# Fitting a helical minibinder to an HU protein

The target was an HU family DNA-binding protein from Gemmatimonadota: MRKSEFIDKVARKAEMSRESAARAVEAIFDTAGGALSDAIRASGVVSIPGFGKFRTKKRAARRGRNPQTGELIDIPERMVIQFTAGKGLQEILSESDSKSDRPAGGKTKSKSGAKKRPG

The starting design was a 94-residue minibinder: SEEEERMRELRREYKRVMRKIKRLFEELLELGEMEAYEFVDEMYDNVEFAFENYRDEEDPEEKEFYAEQLEKRFEEFYRAYIRIERLIRRKRRQ

Predicted structure:
Amino acid sequence: MRKSEFIDKVARKAEMSRESAARAVEAIFDTAGGALSDAIRASGVVSIPGFGKFRTKKRAARRGRNPQTGELIDIPERMVIQFTAGKGLQEILSESDSKSDRPAGGKTKSKSGAKKRPG
Amino acid sequence: SEEEERMRELRREYKRVMRKIKRLFEELLELGEMEAYEFVDEMYDNVEFAFENYRDEEDPEEKEFYAEQLEKRFEEFYRAYIRIERLIRRKRRQ
């Protein structure tokens, strides 16, 4: 799905013109000045319940060693951005809407001993 | 409460995993095993992000989901930890 088709879906779901939907999508996702980018720069996290979390982290500098020469190498500090899907988004991929709780073949809970199905 | 007890257990496990990771960094640097070092570095990121996502979540169903993700990262780490320790022992015998 391309961005233009996504904008069409937003327009229909929000009952707005395609032009307004395009502006909304850009206001969210534009990397120069969109709300997502602004929030990441300001707080390092954007959490949308059920959908997921965008999170940044500063990775400390570390030392490495060149295996050919034995010299120590400074690995510089860097920034990392990660998106992690929430439960609701992940469940789109499951075979059903049953909340991903599933009875195991042993029925699940683990307490048992040699019998199986304890409570 | 049961949620509080689970959080305490996950924090203890997180601290254990972080101590093992720190030790692996030290040993791998000493041996010059930079490929393994970079792999451990990626696992370090994955475990930390998973813990923070769990810790900061306030909705109970989402929090349980992130707890499960964190437990998966612990399992992945322990499986790799066994292999990396074997590598370290082989290199120290040479």

The site lay mostly on the target's strands, where the basic Lys53, Arg55, Lys57, Arg59, Arg62 and Arg78 accompanied the uncharged Val80, Gln82 and Thr84. Binder helix 2 ran along these strands, helix 1 met target Arg62 to Gly64, and helix 3 reached target Gly86, Lys87 and Gln90.

Each mutant was built on the incumbent, the best design so far. All structures and outcomes came from computation, not experiment.

## The flanking helices

Grafting p.Phe25Leu and p.Phe65Leu onto the starting design greatly loosened its predicted grip. Binder Phe25 in helix 1 had rested against target Arg62, and binder Phe65 in helix 3 against target Gly86, Lys87 and Gln90. The mutant could not be placed reliably. Leucine may have been a poor substitute for a flat ring at either position.

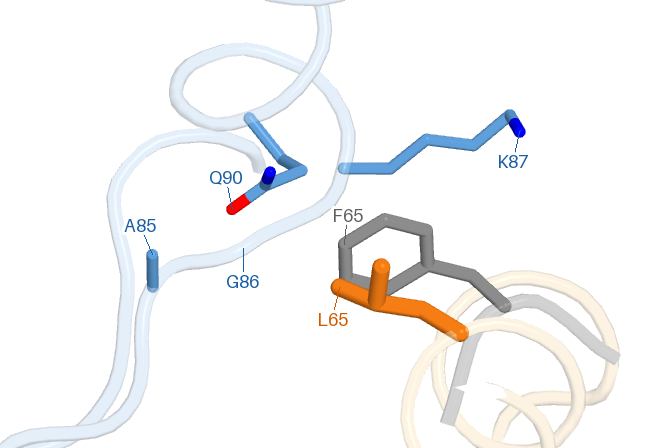
The swap p.Phe65Leu, with the old side chain gray, the new one orange, and target Gly86, Lys87 and Gln90 blue. These views use one predicted model apiece and draw its polar contacts as dashes; the text follows the consensus of the predictions, so the two can differ.

As for p.Glu30Lys with p.Tyr66Met, the binder was predicted to bind worse, with its position uncertain. Binder Glu30 in helix 1 had lacked a stable partner, while Tyr66 in helix 3 had leaned on target Lys53. Either losing the ring or adding positive charge near a basic target could have been responsible.

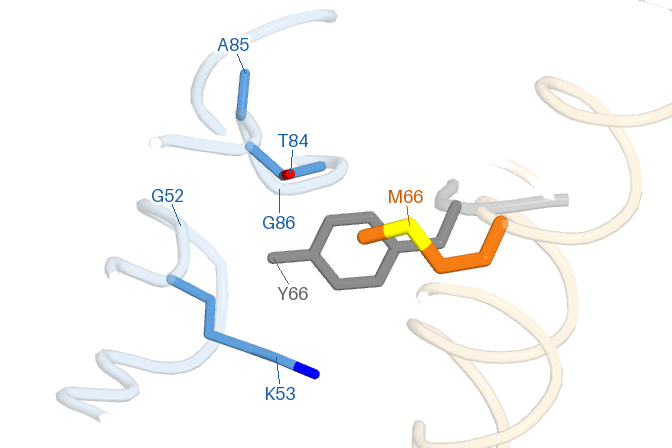
The swap p.Tyr66Met beside target Lys53, Thr84 and Gly86.

Relative to the incumbent, p.Phe25Met alone weakened the predicted association. No dependable binding mode emerged, suggesting that in this background flexible methionine could not replace the ring lying against target Arg62.

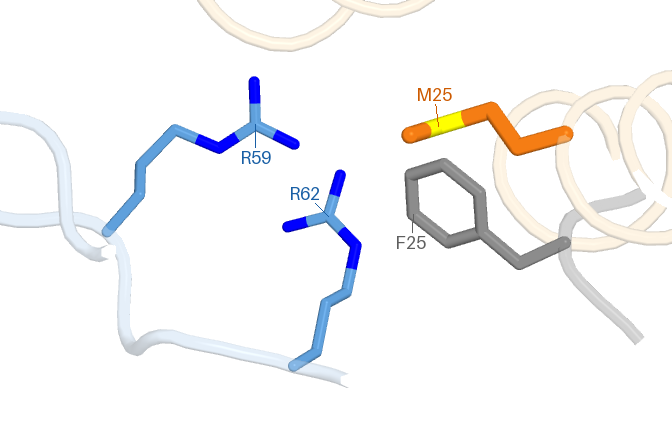
The swap p.Phe25Met near target Arg59 and Arg62.

## The polar face of helix 2

Grafting p.Tyr44Glu and p.Asn46Asp onto the incumbent improved its modelled grip. Binder Tyr44 had lain against target Arg59 and Arg62, whereas Glu44 formed salt bridges with them. Binder residue 46 only grazed target Gln82 before and after, and binder Asp56 gained a salt bridge to target Lys53. Better charge complementarity was the likely explanation, and both swaps were carried forward.

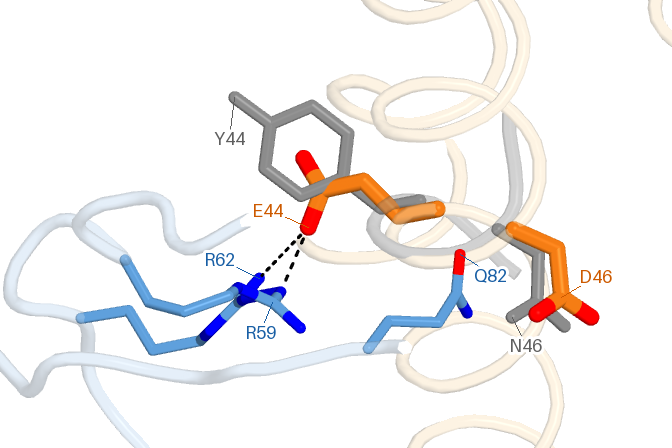
The swaps p.Tyr44Glu and p.Asn46Asp with target Arg59, Arg62 and Gln82.

With p.Glu48Lys and p.Asn53Ser, predicted binding ended up far worse, and the complex was poorly defined. Binder Glu48 had paired with target Lys57, which a lysine would probably repel. Binder Asn53 had touched target Lys53 and hydrogen-bonded to target Arg55 and Thr84, a span perhaps too long for serine.

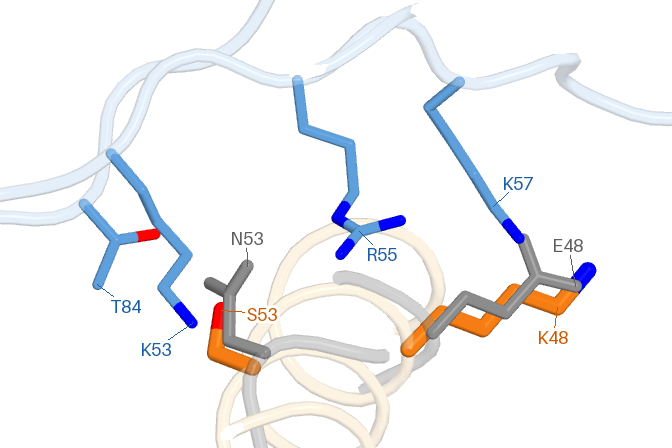
The swaps p.Asn53Ser and p.Glu48Lys with target Lys53, Arg55, Lys57 and Thr84.

## The edges and centre of the site

Relative to the incumbent, p.Leu29Val with p.Glu62Met sharply weakened the computed association. Binder Leu29 in helix 1 had nestled among target Arg63, Gly64, Arg65 and Leu72, with a backbone hydrogen bond to Arg65. Binder Glu62 in helix 3 had hydrogen-bonded to the backbone of target Lys87. Valine has less reach and methionine lacks a carboxylate, but no trustworthy structure showed which mattered.

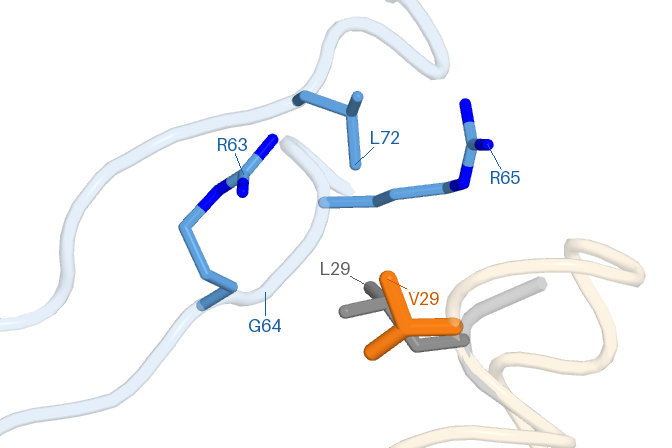
The swap p.Leu29Val beside target Arg63, Gly64, Arg65 and Leu72.

Grafting p.Asn53Thr alone onto the incumbent greatly loosened its predicted grip and left its placement unresolved. Like serine, threonine offers a short hydroxyl side chain in place of an amide, so it probably could not preserve the hydrogen bonds to target Arg55 and Thr84.

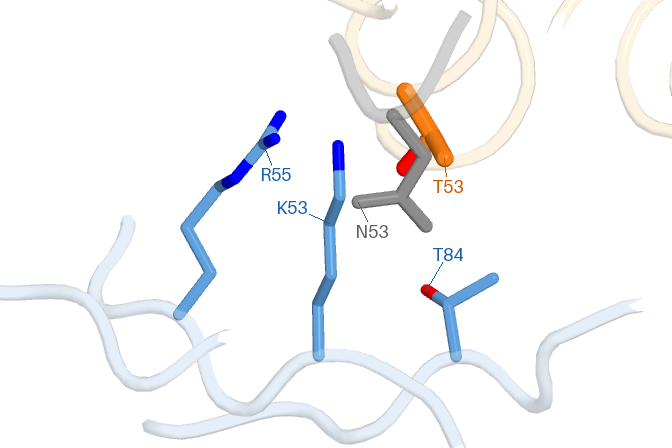
The swap p.Asn53Thr among target Lys53, Arg55 and Thr84.

As for p.Glu30Tyr with p.Phe49Trp, the binder was expected to bind far worse and found no convincing position. Binder Glu30 had merely brushed target Arg65, but Phe49 in helix 2 had covered target Arg55 to Lys57 and Val80 to Gln82. Tryptophan may have overfilled that central patch, although its effect was not isolated.

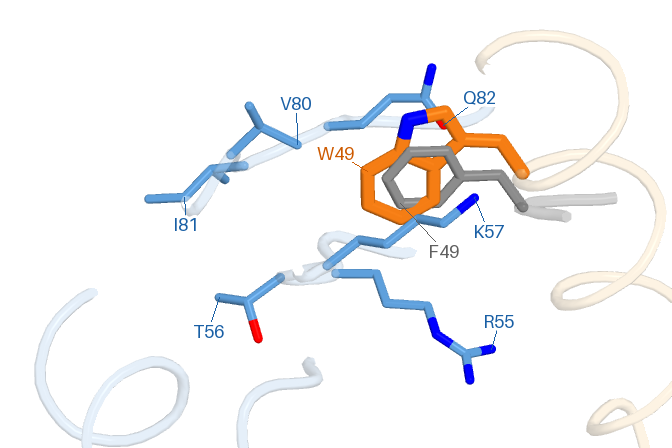
The swap p.Phe49Trp over target Arg55 to Lys57 and Val80 to Gln82.

Relative to the incumbent, p.Phe25Met with p.Phe39Leu left the predicted association about the same, and neither was kept. Binder residue 39 in helix 2 had no lasting target contact in either form. Target Arg62 lost its packing with binder residues 25 and 37 and its salt bridge with binder Glu44, while binder Asp41 lost its bridge to target Arg78. The contacts did not explain why methionine was tolerated this time.

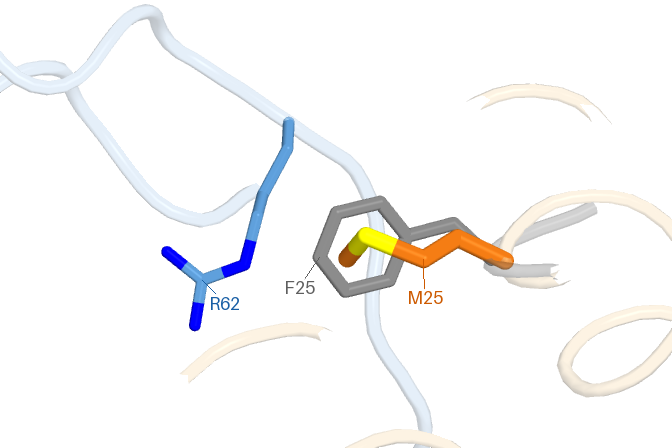
The swap p.Phe25Met beside target Arg62.

Adding p.Phe49Leu and p.Phe65Asn to the incumbent loosened its modelled grip severely, with no reliable arrangement remaining. The swaps removed the rings from the central patch and from target Gly86, Lys87 and Gln90, and the smaller replacements presumably covered less surface.

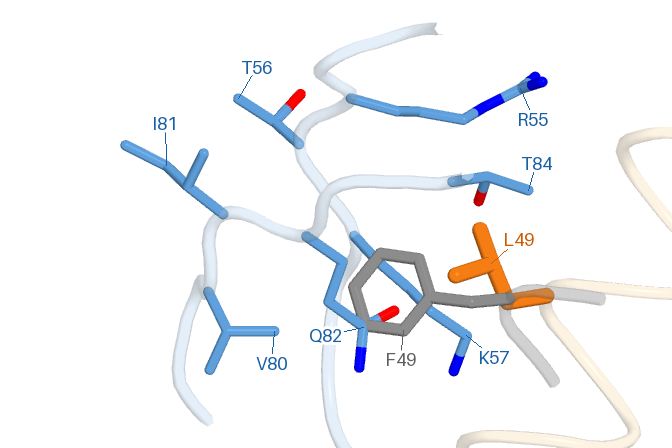
The swap p.Phe49Leu with target Arg55, Lys57, Val80 and Gln82.

With p.Glu44Leu and p.Phe49Trp, predicted binding ended up far worse, and the binder's orientation was in doubt. Leucine could not retain the salt bridges to target Arg59 and Arg62, and tryptophan may again have crowded the central patch.

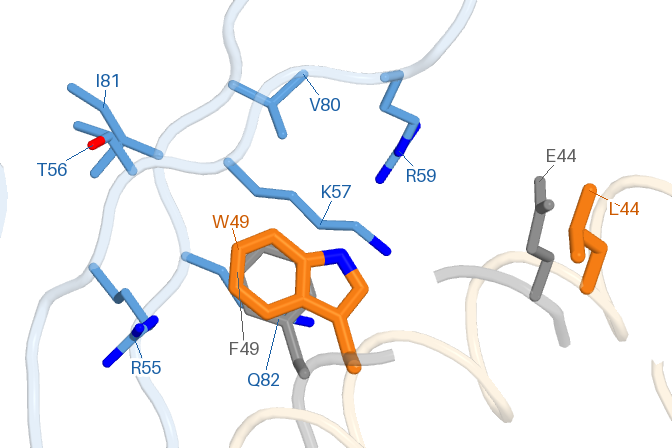
The swaps p.Phe49Trp and p.Glu44Leu with target Arg55, Lys57, Arg59 and Val80.

Relative to the incumbent, p.Tyr37Leu with p.Phe49Leu weakened the computed association. Binder Tyr37 in helix 2 had rested on target Arg62 and hydrogen-bonded to the backbone of target Arg63; Leu37 held neither. Of the central patch, binder Leu49 retained only target Gln82. Other contacts rearranged, and gains such as binder Met34 against target Pro67 apparently did not compensate.

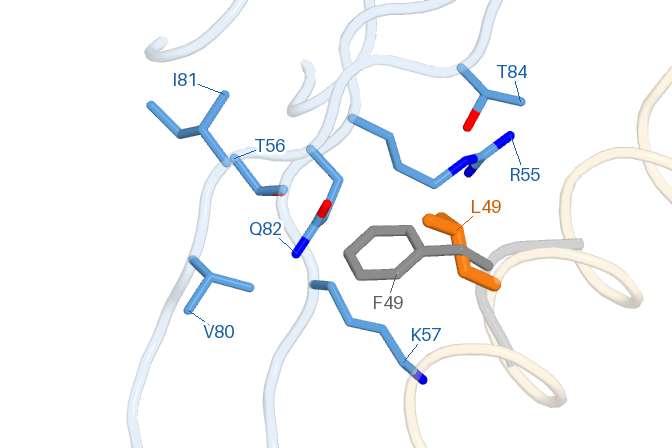
The swap p.Phe49Leu facing target Arg55 to Lys57 and Val80 to Gln82.

## Helix 2 along the basic strands

Grafting p.Arg6Leu and p.Glu44Tyr onto the incumbent loosened its predicted grip. Binder residue 6 in helix 1 had no consistent partner before or after. The restored Tyr44 lay against target Arg59 without the glutamate's salt bridges, and the bonds from binder Leu29 to target Arg65 and binder Asp56 to target Lys53 disappeared. This supported a role for Glu44 without isolating it.

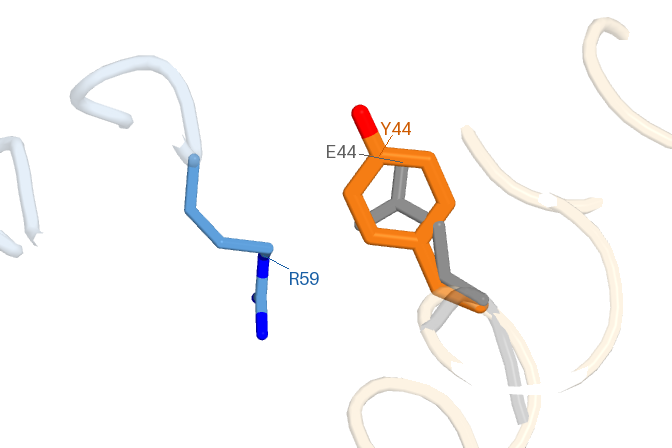
The swap p.Glu44Tyr near target Arg59, with the old binder superimposed on the new pose.

As for p.Glu52Ala, the binder was predicted to bind better, and this mutant became the incumbent. Alanine kept the glutamate's packing and backbone hydrogen bond with target Arg55, while binder Asp45 gained packing against target Lys57. The carboxylate thus seemed dispensable, though the contacts did not fully explain the gain.

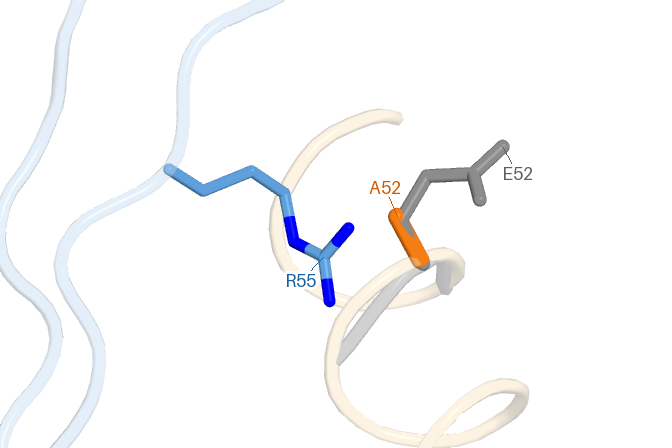
The swap p.Glu52Ala against target Arg55.

Relative to that incumbent, p.Asp45Glu with p.Arg55Ala strengthened the predicted association, and both were kept. Binder Asp45 had formed salt bridges with target Lys57 and Arg59; the longer Glu45 kept Arg59, reached target Val80 and hydrogen-bonded to target Gln82. Binder Glu48 switched its salt bridge from target Lys57 to Arg59. The binder's own residue 55 had no steady partner either way, but removing its positive charge may also have helped.

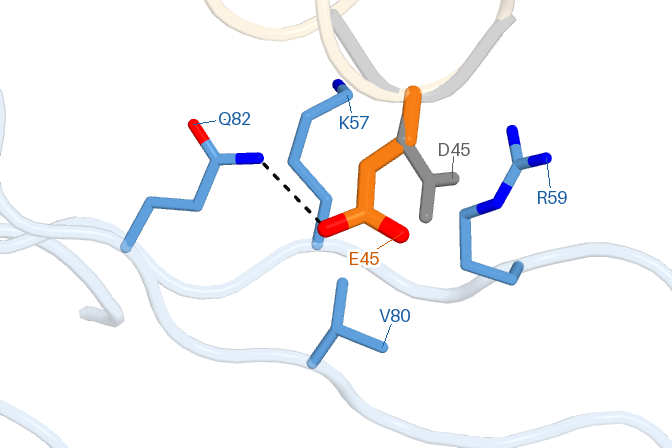
The swap p.Asp45Glu with target Lys57, Arg59, Val80 and Gln82.

## Around target Arg59 to Arg65

Grafting p.Leu29Val alone onto the incumbent greatly loosened its modelled grip. Valine lost leucine's hold on target Arg63 to Arg65 and Leu72. The binder shifted, forming new salt bridges but losing packing through its Phe25 and Met34. Leucine's reach therefore appeared to anchor this end of the interface.

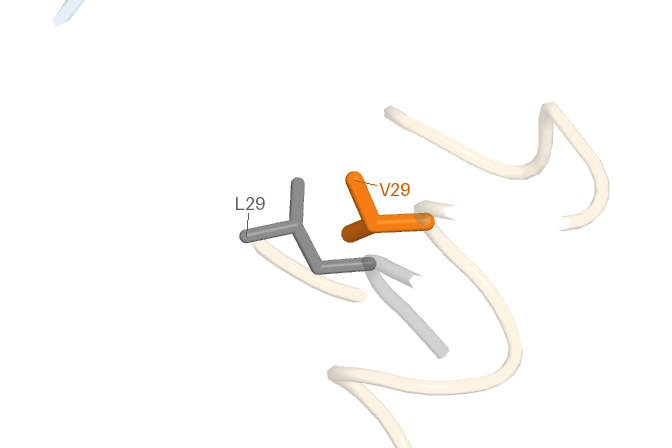
The swap p.Leu29Val, with the old binder superimposed on the new pose and no target residue near enough to draw.

As for p.Asp41Ser with p.Glu44Asn, predicted binding ended up far worse. Both helix 2 acids had paired with target Arg59 and Arg62, and Asp41 also with target Arg78. In the shifted complex, binder Ser41 only skimmed target Arg62, and Asn44 had no lasting partner. Neutral polar groups apparently could not stand in for the pair of charges.

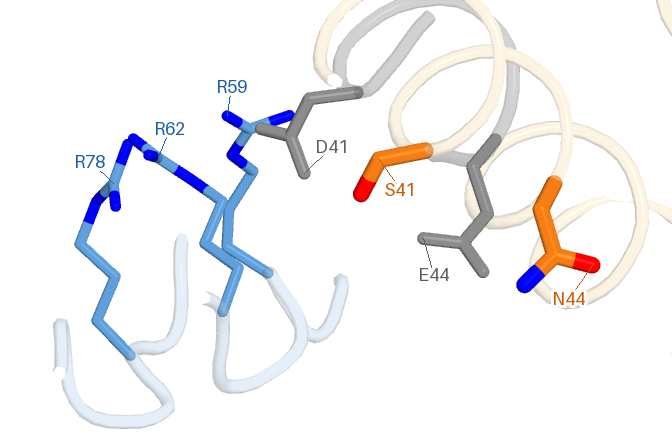
The swaps p.Asp41Ser and p.Glu44Asn with target Arg59, Arg62 and Arg78.

## The whole interface

The best design carried p.Tyr44Glu, p.Asp45Glu, p.Asn46Asp, p.Glu52Ala and p.Arg55Ala. It was predicted to bind far better than the start, through a confidently modelled interface.

Its sequence was: SEEEERMRELRREYKRVMRKIKRLFEELLELGEMEAYEFVDEMEEDVEFAFANYADEEDPEEKEFYAEQLEKRFEEFYRAYIRIERLIRRKRRQ

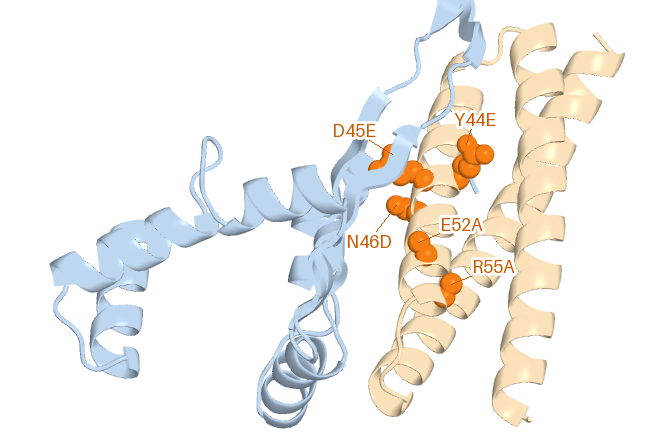
The final complex, with the target pale blue, the binder pale orange and the side chains that differ from the start as orange spheres.

The predictions favored an acidic helix 2, with binder Asp41, Glu44, Glu45 and Glu48 gathered around target Arg59 and its basic neighbours, while a small alanine served better than glutamate at binder position 52. They also favored specific shapes on the binder: leucine at 29 and the asparagine amide at 53, each tested alone, and phenylalanine at 49, tested only in pairs. On the flanks, binder Tyr37, Glu62, Phe65 and Tyr66 seemed worth keeping on the evidence of paired swaps, while the need for Phe25 depended on context.

The changes to avoid, by these predictions, were shortening binder Leu29, replacing Asn53 with a small hydroxyl residue, resizing Phe49, neutralizing Asp41 and Glu44 together and, more tentatively, introducing lysines opposite this already basic surface.